Engineer: The target is the Arp2/3 complex 41 kDa subunit from Rhabditida: MVQASVSPPVPHWELGIGSIACHAWNKDRTQIAVSPSNNEIHIFEKSGDCWRSIHILTEHDLLITGIDWAPDTNRIVSCSHDKNAFVWTFDPKQGQWKPELVWIRTKSGSNLCKVVTKRK

The starting nanobody is: QVQLVESGGGLVQAGGSLRLSCAVSGRTDSISLVGWFRQAPGKEREFVAGIKLIRGSTYVADSAKGRFTISRDNAKNSVYLQMDSLKPEDTALYYCAAQRYGGPDRRDLASYYAYWGQGTQVTVSS

Backbone model:
Amino acid sequence: MVQASVSPPVPHWELGIGSIACHAWNKDRTQIAVSPSNNEIHIFEKSGDCWRSIHILTEHDLLITGIDWAPDTNRIVSCSHDKNAFVWTFDPKQGQWKPELVWIRTKSGSNLCKVVTKRK
Amino acid sequence: QVQLVESGGGLVQAGGSLRLSCAVSGRTDSISLVGWFRQAPGKEREFVAGIKLIRGSTYVADSAKGRFTISRDNAKNSVYLQMDSLKPEDTALYYCAAQRYGGPDRRDLASYYAYWGQGTQVTVSS
């Protein structure tokens, strides 16, 4: 079950994916993180008139239920039905987003991503 | 930048057990998943088991479920494959392999693994 809040800012066919369950823009809106209703988070960057997938974040085992992109720290937070959240930090030396597991105890019905985001 | 070294292979009788080890060195903080593959003579390389290094989530191929267990020791940067109830059909060269962060979730596909060990032979006699 996805927590939908707004319409996607880009149609999923322009990204070459089947759907958009969650999304978040970076600070400058030059990149977008999206989940295509699975356990993956795809980072897209606009290149000319097209979107290009530049990273795929795959630490979660189940459906992504939320994504947020912190503008001041450039960190991504992701949450999933697997009851885990990760904070992702970009490592420019390796060209990779690196996950850090965030352990949070929340009650059923809470949006785990919102709890983690408030702490960032 | 990442090196994988397998050990623990050998000759064992059917019904026996072996424990394979994979020592991971170099930029180990860049690795999301370690997997074991095997290749028998005349067959394609196939996925056996895998483990995510941060969460410890494990994945075992159907042919090995109930018989093989994958585990990790992050302090030693090592991954282990415990193989029990071995059969002659398990005879193969066993490879340790690793994926970087940032790829699709294709733990069962060898082409998604960036780093490979040299392999360790497991031979199960009848």

Where does it sit?

Analyst: It lies across target strands carrying I56, F86, K98 and P99, and loops carrying N39, E40, T58 to D61, and Q94. Numbering runs sequentially along each chain, not by an antibody scheme. All structures and effects on binding here are computed by structure prediction rather than measured.

Engineer: The first round edits the binder's CDR3 with Q99R+Y101L. What affinity change is expected?

Analyst: Binder Q99 has no stable contact, while Y101 rests against target P99. An increase is predicted, and this variant becomes the incumbent, the design that further edits build on.

Binder L101 reaches both target K98 and P99, while R99 still has no steady partner. Binder D105 gains packing against target E40, though R100 loses its packing on target Q96 and G102 its backbone bond to target I56. Leucine may fit this surface better than a broad ring, but neither edit is isolated.

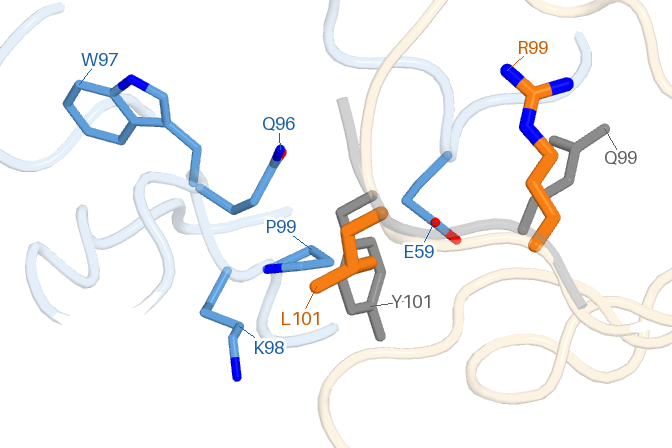
Q99R+Y101L near target K98 and P99, with old side chains gray, new ones orange and target residues blue. Each close-up shows one of several predicted models, with close polar atoms joined by dashes; the text goes by what most predictions agree on, which may be fewer bonds.

Engineer: Can I order R100H+G103Y+D105Q without expecting to lose binding?

Analyst: Binder R100 grazes target Q94, the G103 backbone hydrogen-bonds to target I56 and T58, and D105 bonds to target N39 and E40. No, predicted binding drops sharply, so the incumbent stays.

The variant has no reliable placement, leaving its contacts unknown. Tyrosine could disrupt the close backbone pairing that glycine allows, and glutamine could upset the polar contacts.

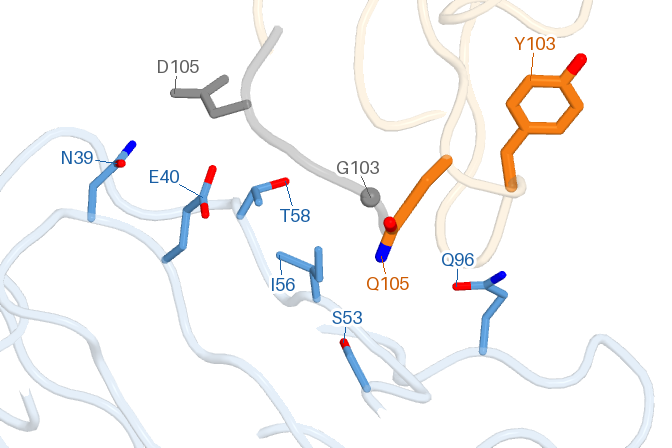
G103Y+D105Q overlaid on the earlier pose, near target N39, E40, I56 and T58.

Engineer: Classify P104Y: enhancing, neutral or detrimental?

Analyst: Binder P104, in CDR3, lies against target I56. The edit is predicted to be strongly detrimental and is dropped.

No dependable pose emerges. Since this edit comes alone, the loss belongs to this position. Proline probably holds the loop in shape while offering a compact nonpolar contact.

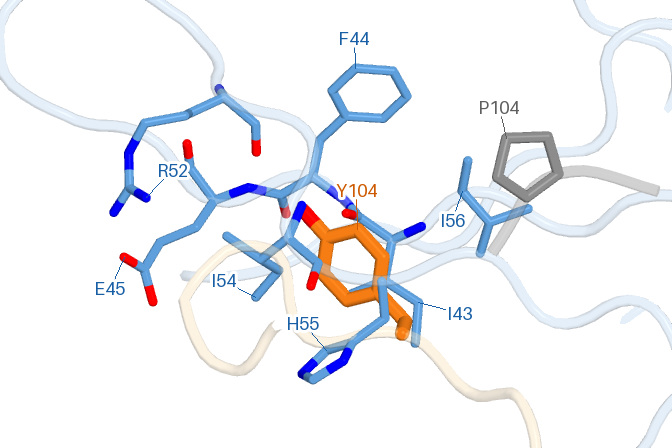
P104Y placed on the earlier pose, beside target I54, H55 and I56.

Engineer: Describe the change in predicted affinity from S30L+P104F.

Analyst: Binder S30, in CDR1, only brushes target Q94, and P104 still meets target I56. Predicted affinity falls steeply, and neither edit is kept.

The binding geometry is uncertain. Phenylalanine resembles the tyrosine just tried, so replacing proline could explain the loss without any contribution from S30L.

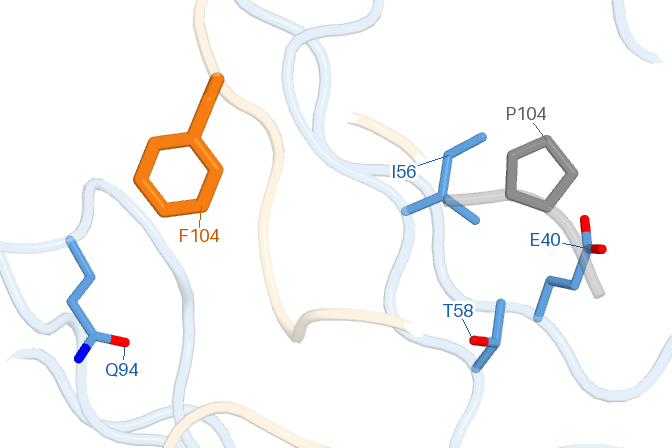
P104F superimposed on the earlier pose, near target E40, I56 and T58.

Engineer: Is I54L+G103R predicted to bind more or less avidly than the incumbent?

Analyst: Binder I54, in CDR2, contacts target P99, while G103 bonds through its backbone to target I56 and T58. Far less avidly, by prediction, so the incumbent stands.

There is no trustworthy pose to inspect. Both replacements of G103 add bulk where the backbones meet, which suggests a need for glycine, although both come with other edits.

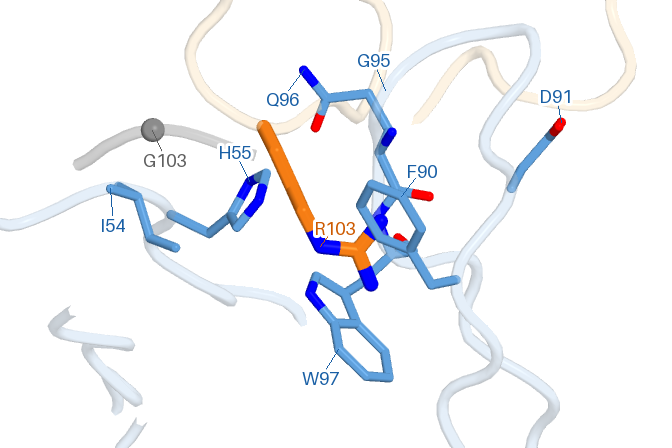
G103R laid over the earlier pose, near target H55, Q96 and W97.

Engineer: Evaluate the effect of S32P on predicted affinity.

Analyst: Binder S32, in CDR1, makes glancing contact with target E59. Predicted affinity increases, and S32P joins the incumbent.

Proline touches target E59 just as lightly, but binder S30 gains a hydrogen bond to target Q94. The benefit is probably indirect: restricting the backbone may position CDR1 better.

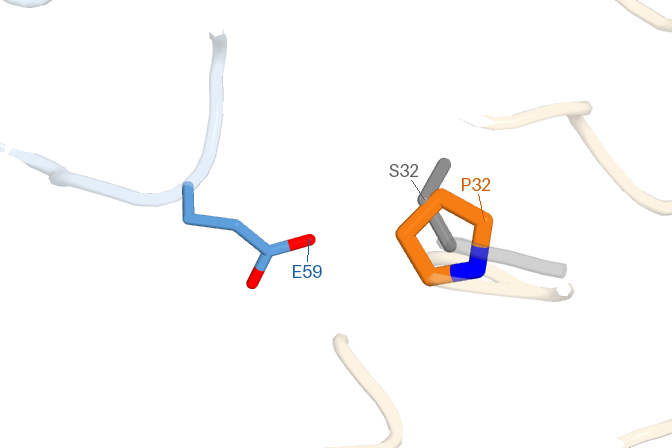
S32P beside target E59.

Engineer: What affinity change is expected for R27T+K52T?

Analyst: Binder R27 skims target Q94. Binder K52, in CDR2, forms a salt bridge with target D61 and hydrogen-bonds to the backbone of target E59 and H60. A large decrease is expected, and the pair is discarded.

The complex cannot be placed with confidence. Threonine lacks lysine's reach and charge, making K52T the likelier cause.

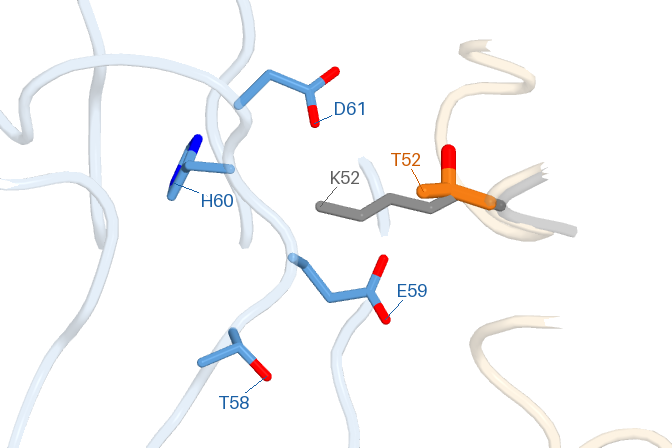
K52T overlaid on the earlier pose, beside target T58 to D61.

Engineer: Can I order K52R+P104H and expect to keep binding?

Analyst: Binder K52 holds that same acidic target loop, and P104 sits against target I56. No, binding is predicted to weaken greatly, and the incumbent remains.

No clear pose is available. Arginine preserves the charge, but the proline replacement could account for the whole loss, so whether arginine is tolerated stays open.

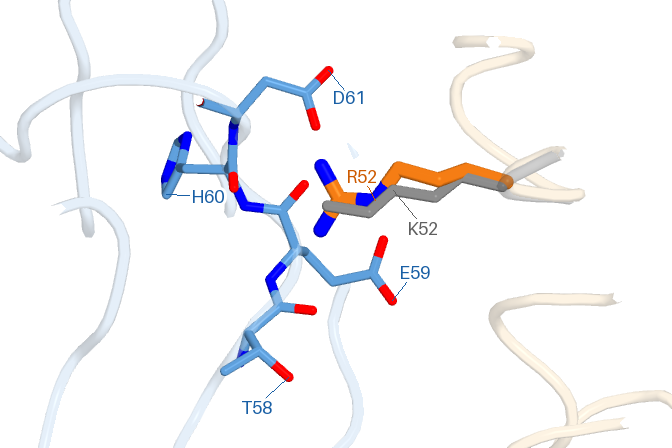
K52R placed on the earlier pose, near target E59, H60 and D61.

Engineer: Is D29W+L33I+R55L enhancing, neutral or detrimental?

Analyst: Binder D29, in CDR1, forms a salt bridge with target K98, and L33 has no regular contact. Binder R55, in CDR2, pairs with target D61 and D82 and leans on target N84 and F86. The prediction is enhancing, and all three edits carry forward.

Binder W29 packs against target D91, Q94 and K98, L55 meets target N84, F86 and L101, and I33 stays unengaged. Binder I54 also gains target F86 and L101, and R27 settles against target Q94. In exchange, binder S30 loses its bond to target Q94, K52 its bond to target E59, and binder L101 its packing on target K98.

Broader nonpolar contact plausibly outweighs the lost salt bridges, which often contribute little when exposed to water. The credit belongs to the set.

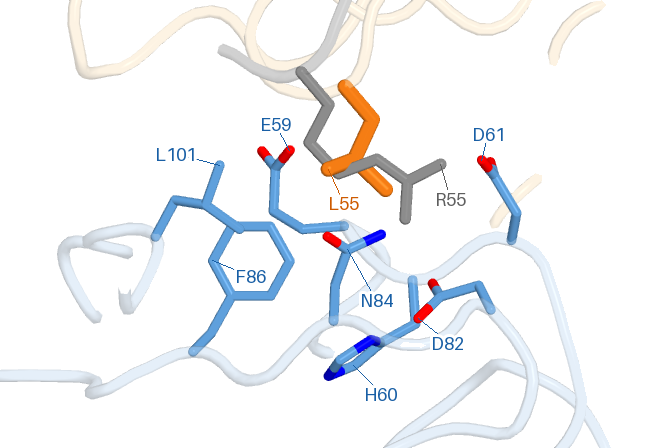
R55L among target D61, D82, N84, F86 and L101.

Engineer: How does predicted affinity change with R27M+P32L+I54A?

Analyst: Binder R27 now hydrogen-bonds to target Q94, P32 grazes target E59, and I54 nestles against target F86, P99 and L101. Predicted affinity falls a long way, so the edits are set aside.

Without a reliable pose, the cause is an inference. Alanine may leave the hydrophobic patch underfilled, while losing proline may loosen CDR1.

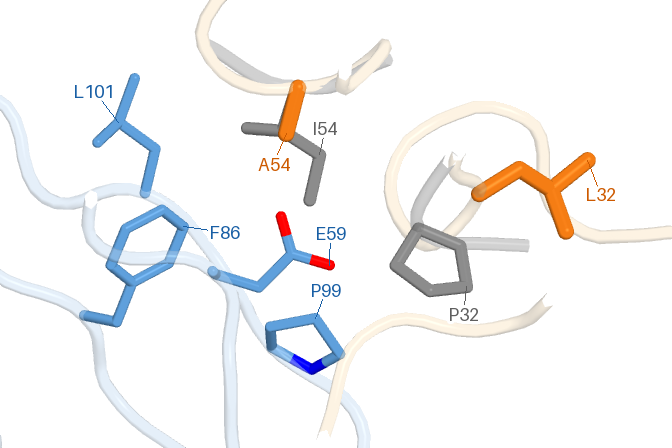
P32L+I54A superimposed on the earlier pose, with target E59, F86, P99 and L101.

Engineer: Is L55S+S57H+P104S expected to bind more or less avidly?

Analyst: Binder L55 covers target N84, F86 and L101, S57 hydrogen-bonds to target D61, and P104 contacts target I56. Much less avidly, as modelled, and the incumbent is unchanged.

The placement is unresolved. Serine would supply neither leucine's nonpolar surface nor proline's rigidity, and histidine may not reproduce the short hydrogen-bonding reach of S57.

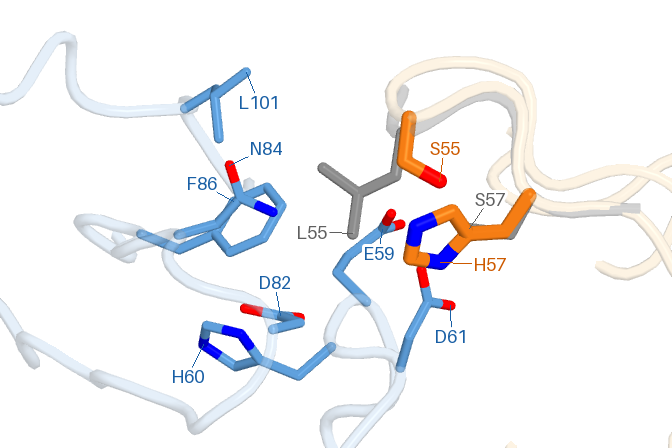
L55S+S57H laid over the earlier pose, near target D61, N84, F86 and L101.

Engineer: Evaluate L55Y+S57Q.

Analyst: Binder L55 again starts on the patch around target F86, with S57 bonded to target D61. Computed affinity decreases sharply, and neither edit stays.

No convincing pose appears, even with P104 intact. Tyrosine may be too bulky for the patch, or glutamine too long for serine's hydrogen bond.

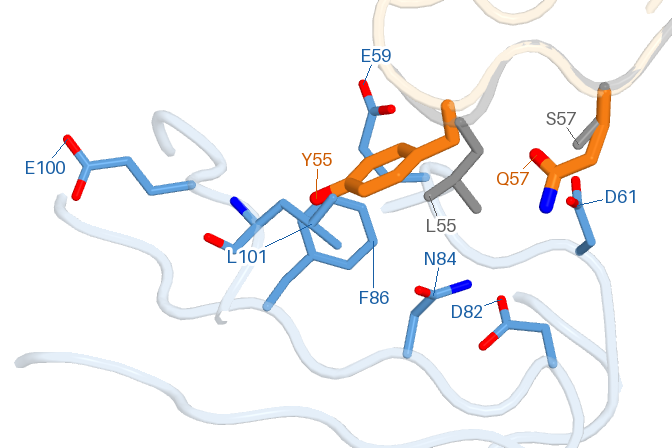
L55Y+S57Q overlaid on the earlier pose, near target D61, N84 and F86.

Engineer: What is the expected affinity change for R27W+L101I?

Analyst: Binder R27 bonds to and packs against target Q94, while binder L101 now makes a backbone hydrogen bond to target Q96. An increase is expected, giving a new incumbent.

Binder W27 has no lasting contact, but I101 packs against target Q96 and P99, and W29 spreads onto both. Binder I54 loses target P99, and G102 loses a backbone bond to target I56 that had reappeared. Branched isoleucine may help the loops settle together on this surface. The contacts do not explain what W27 contributes, if anything.

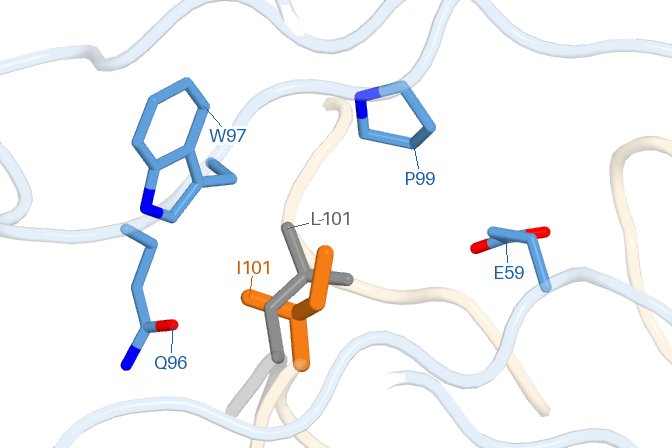
Binder L101I beside target Q96, W97 and P99.

Engineer: Can I order I54N+P104L and expect binding to hold?

Analyst: Binder I54 rests on target F86 and L101, and P104 on target I56. No, a severe drop is predicted, so the incumbent holds.

The pose is too uncertain to read. Asparagine puts a polar group on a greasy patch, and leucine, though nonpolar, lacks proline's backbone constraint. Either could be responsible.

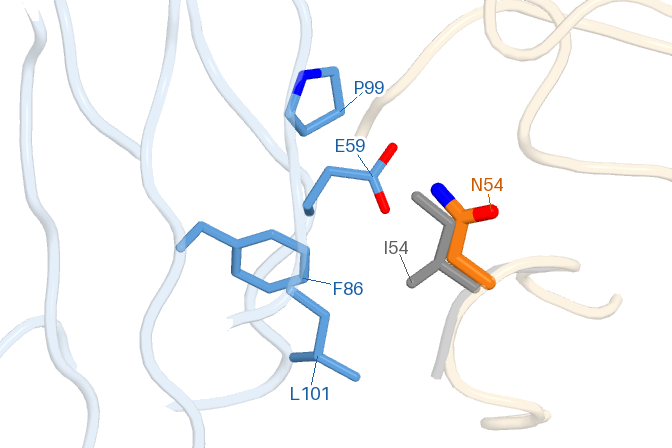
I54N placed on the earlier pose, near target F86, P99 and L101.

Engineer: Classify the effect of K52L+I101N+G102S.

Analyst: Binder K52 pairs with target D61 and bonds to the backbone of target T58 and H60. Binder I101 lies on target Q96 and P99, and G102 brushes target I56 and Q96. Strongly detrimental, by prediction, and the set is rejected.

No firm pose results. The likely trouble is mismatched chemistry, with a nonpolar residue facing the acidic loop and a polar one facing target P99.

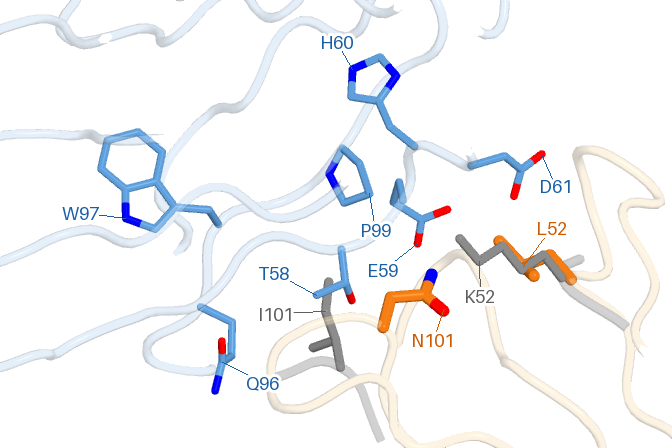
K52L+I101N superimposed on the earlier pose, with target H60, D61, Q96 and P99.

Engineer: Describe what P32Y+I54H does to predicted affinity.

Analyst: Binder P32 lightly touches target E59, and I54 contacts target F86 and L101. Predicted affinity falls heavily, and the incumbent stays.

New contacts cannot be assigned reliably. Histidine may suit the patch poorly, and tyrosine may undo proline's shaping of CDR1.

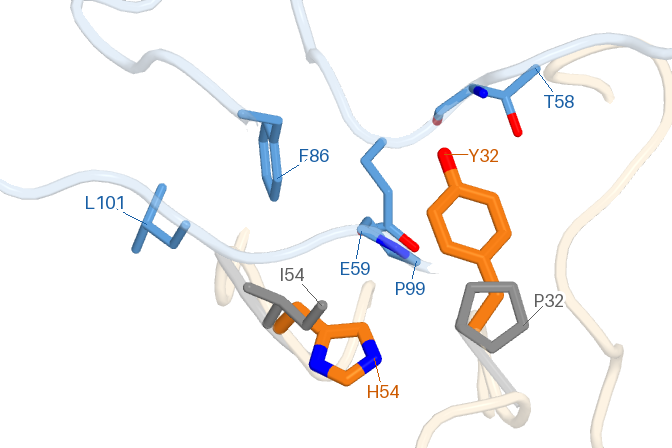
P32Y+I54H laid over the earlier pose, near target E59, F86 and L101.

Engineer: Is Y59K predicted to bind more or less avidly than the incumbent?

Analyst: Binder Y59, in CDR2, hydrogen-bonds to target D61. The variant is predicted to bind about equally avidly, so the edit is not adopted.

Lysine finds no consistent target contact despite the nearby acid. The tyrosine's bond appears dispensable, perhaps because binder K52 and S57 already engage target D61.

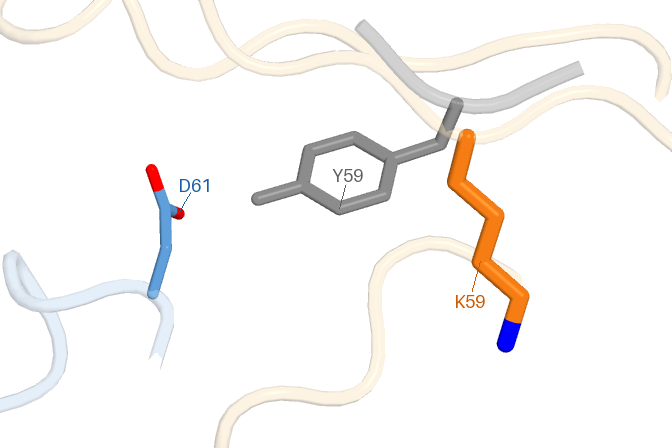
Y59K near target D61.

Engineer: Which design is best overall?

Analyst: The one carrying R27W+D29W+S32P+L33I+R55L+Q99R+Y101I. It is predicted to bind far better than the start, with a confidently modelled interface: QVQLVESGGGLVQAGGSLRLSCAVSGWTWSIPIVGWFRQAPGKEREFVAGIKLILGSTYVADSAKGRFTISRDNAKNSVYLQMDSLKPEDTALYYCAARRIGGPDRRDLASYYAYWGQGTQVTVSS

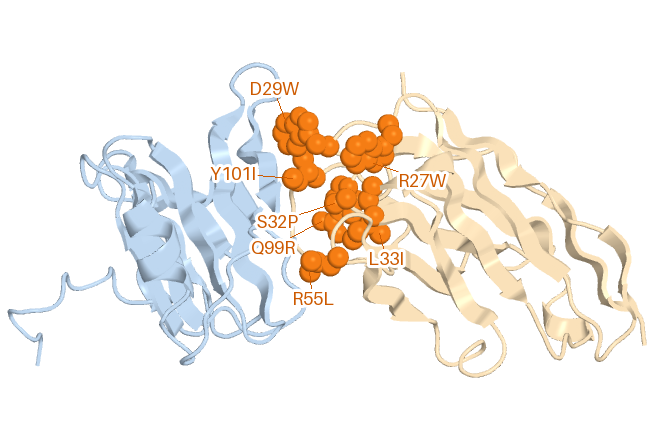
The final complex, with the target pale blue, the binder pale orange and side chains that differ from the start as orange spheres.

Engineer: What does this target want from a binder?

Analyst: The predictions favor nonpolar packing alongside polar anchors. Binder W29 lays a broad aromatic ring over target D91, Q94 and Q96 to P99, with aliphatic I101 sharing that surface. Binder I54 and L55 cover target F86 and L101 with medium-sized aliphatic side chains.

For the polar contacts, binder K52 offers a long positive side chain to target D61, supported by the small hydroxyl of S57, while Y59 seems more forgiving. Binder D105 bonds to target N39 and E40, and S30 to target Q94. Binder P32, G103 and P104 probably maintain the loop shapes.

The clearest thing to avoid is replacing binder P104: every variant that does so fares far worse in prediction, including one with no other edit. Adding bulk at binder G103, removing the charge of K52, or changing I54 or S57 also looks risky, though that evidence comes only from combined edits.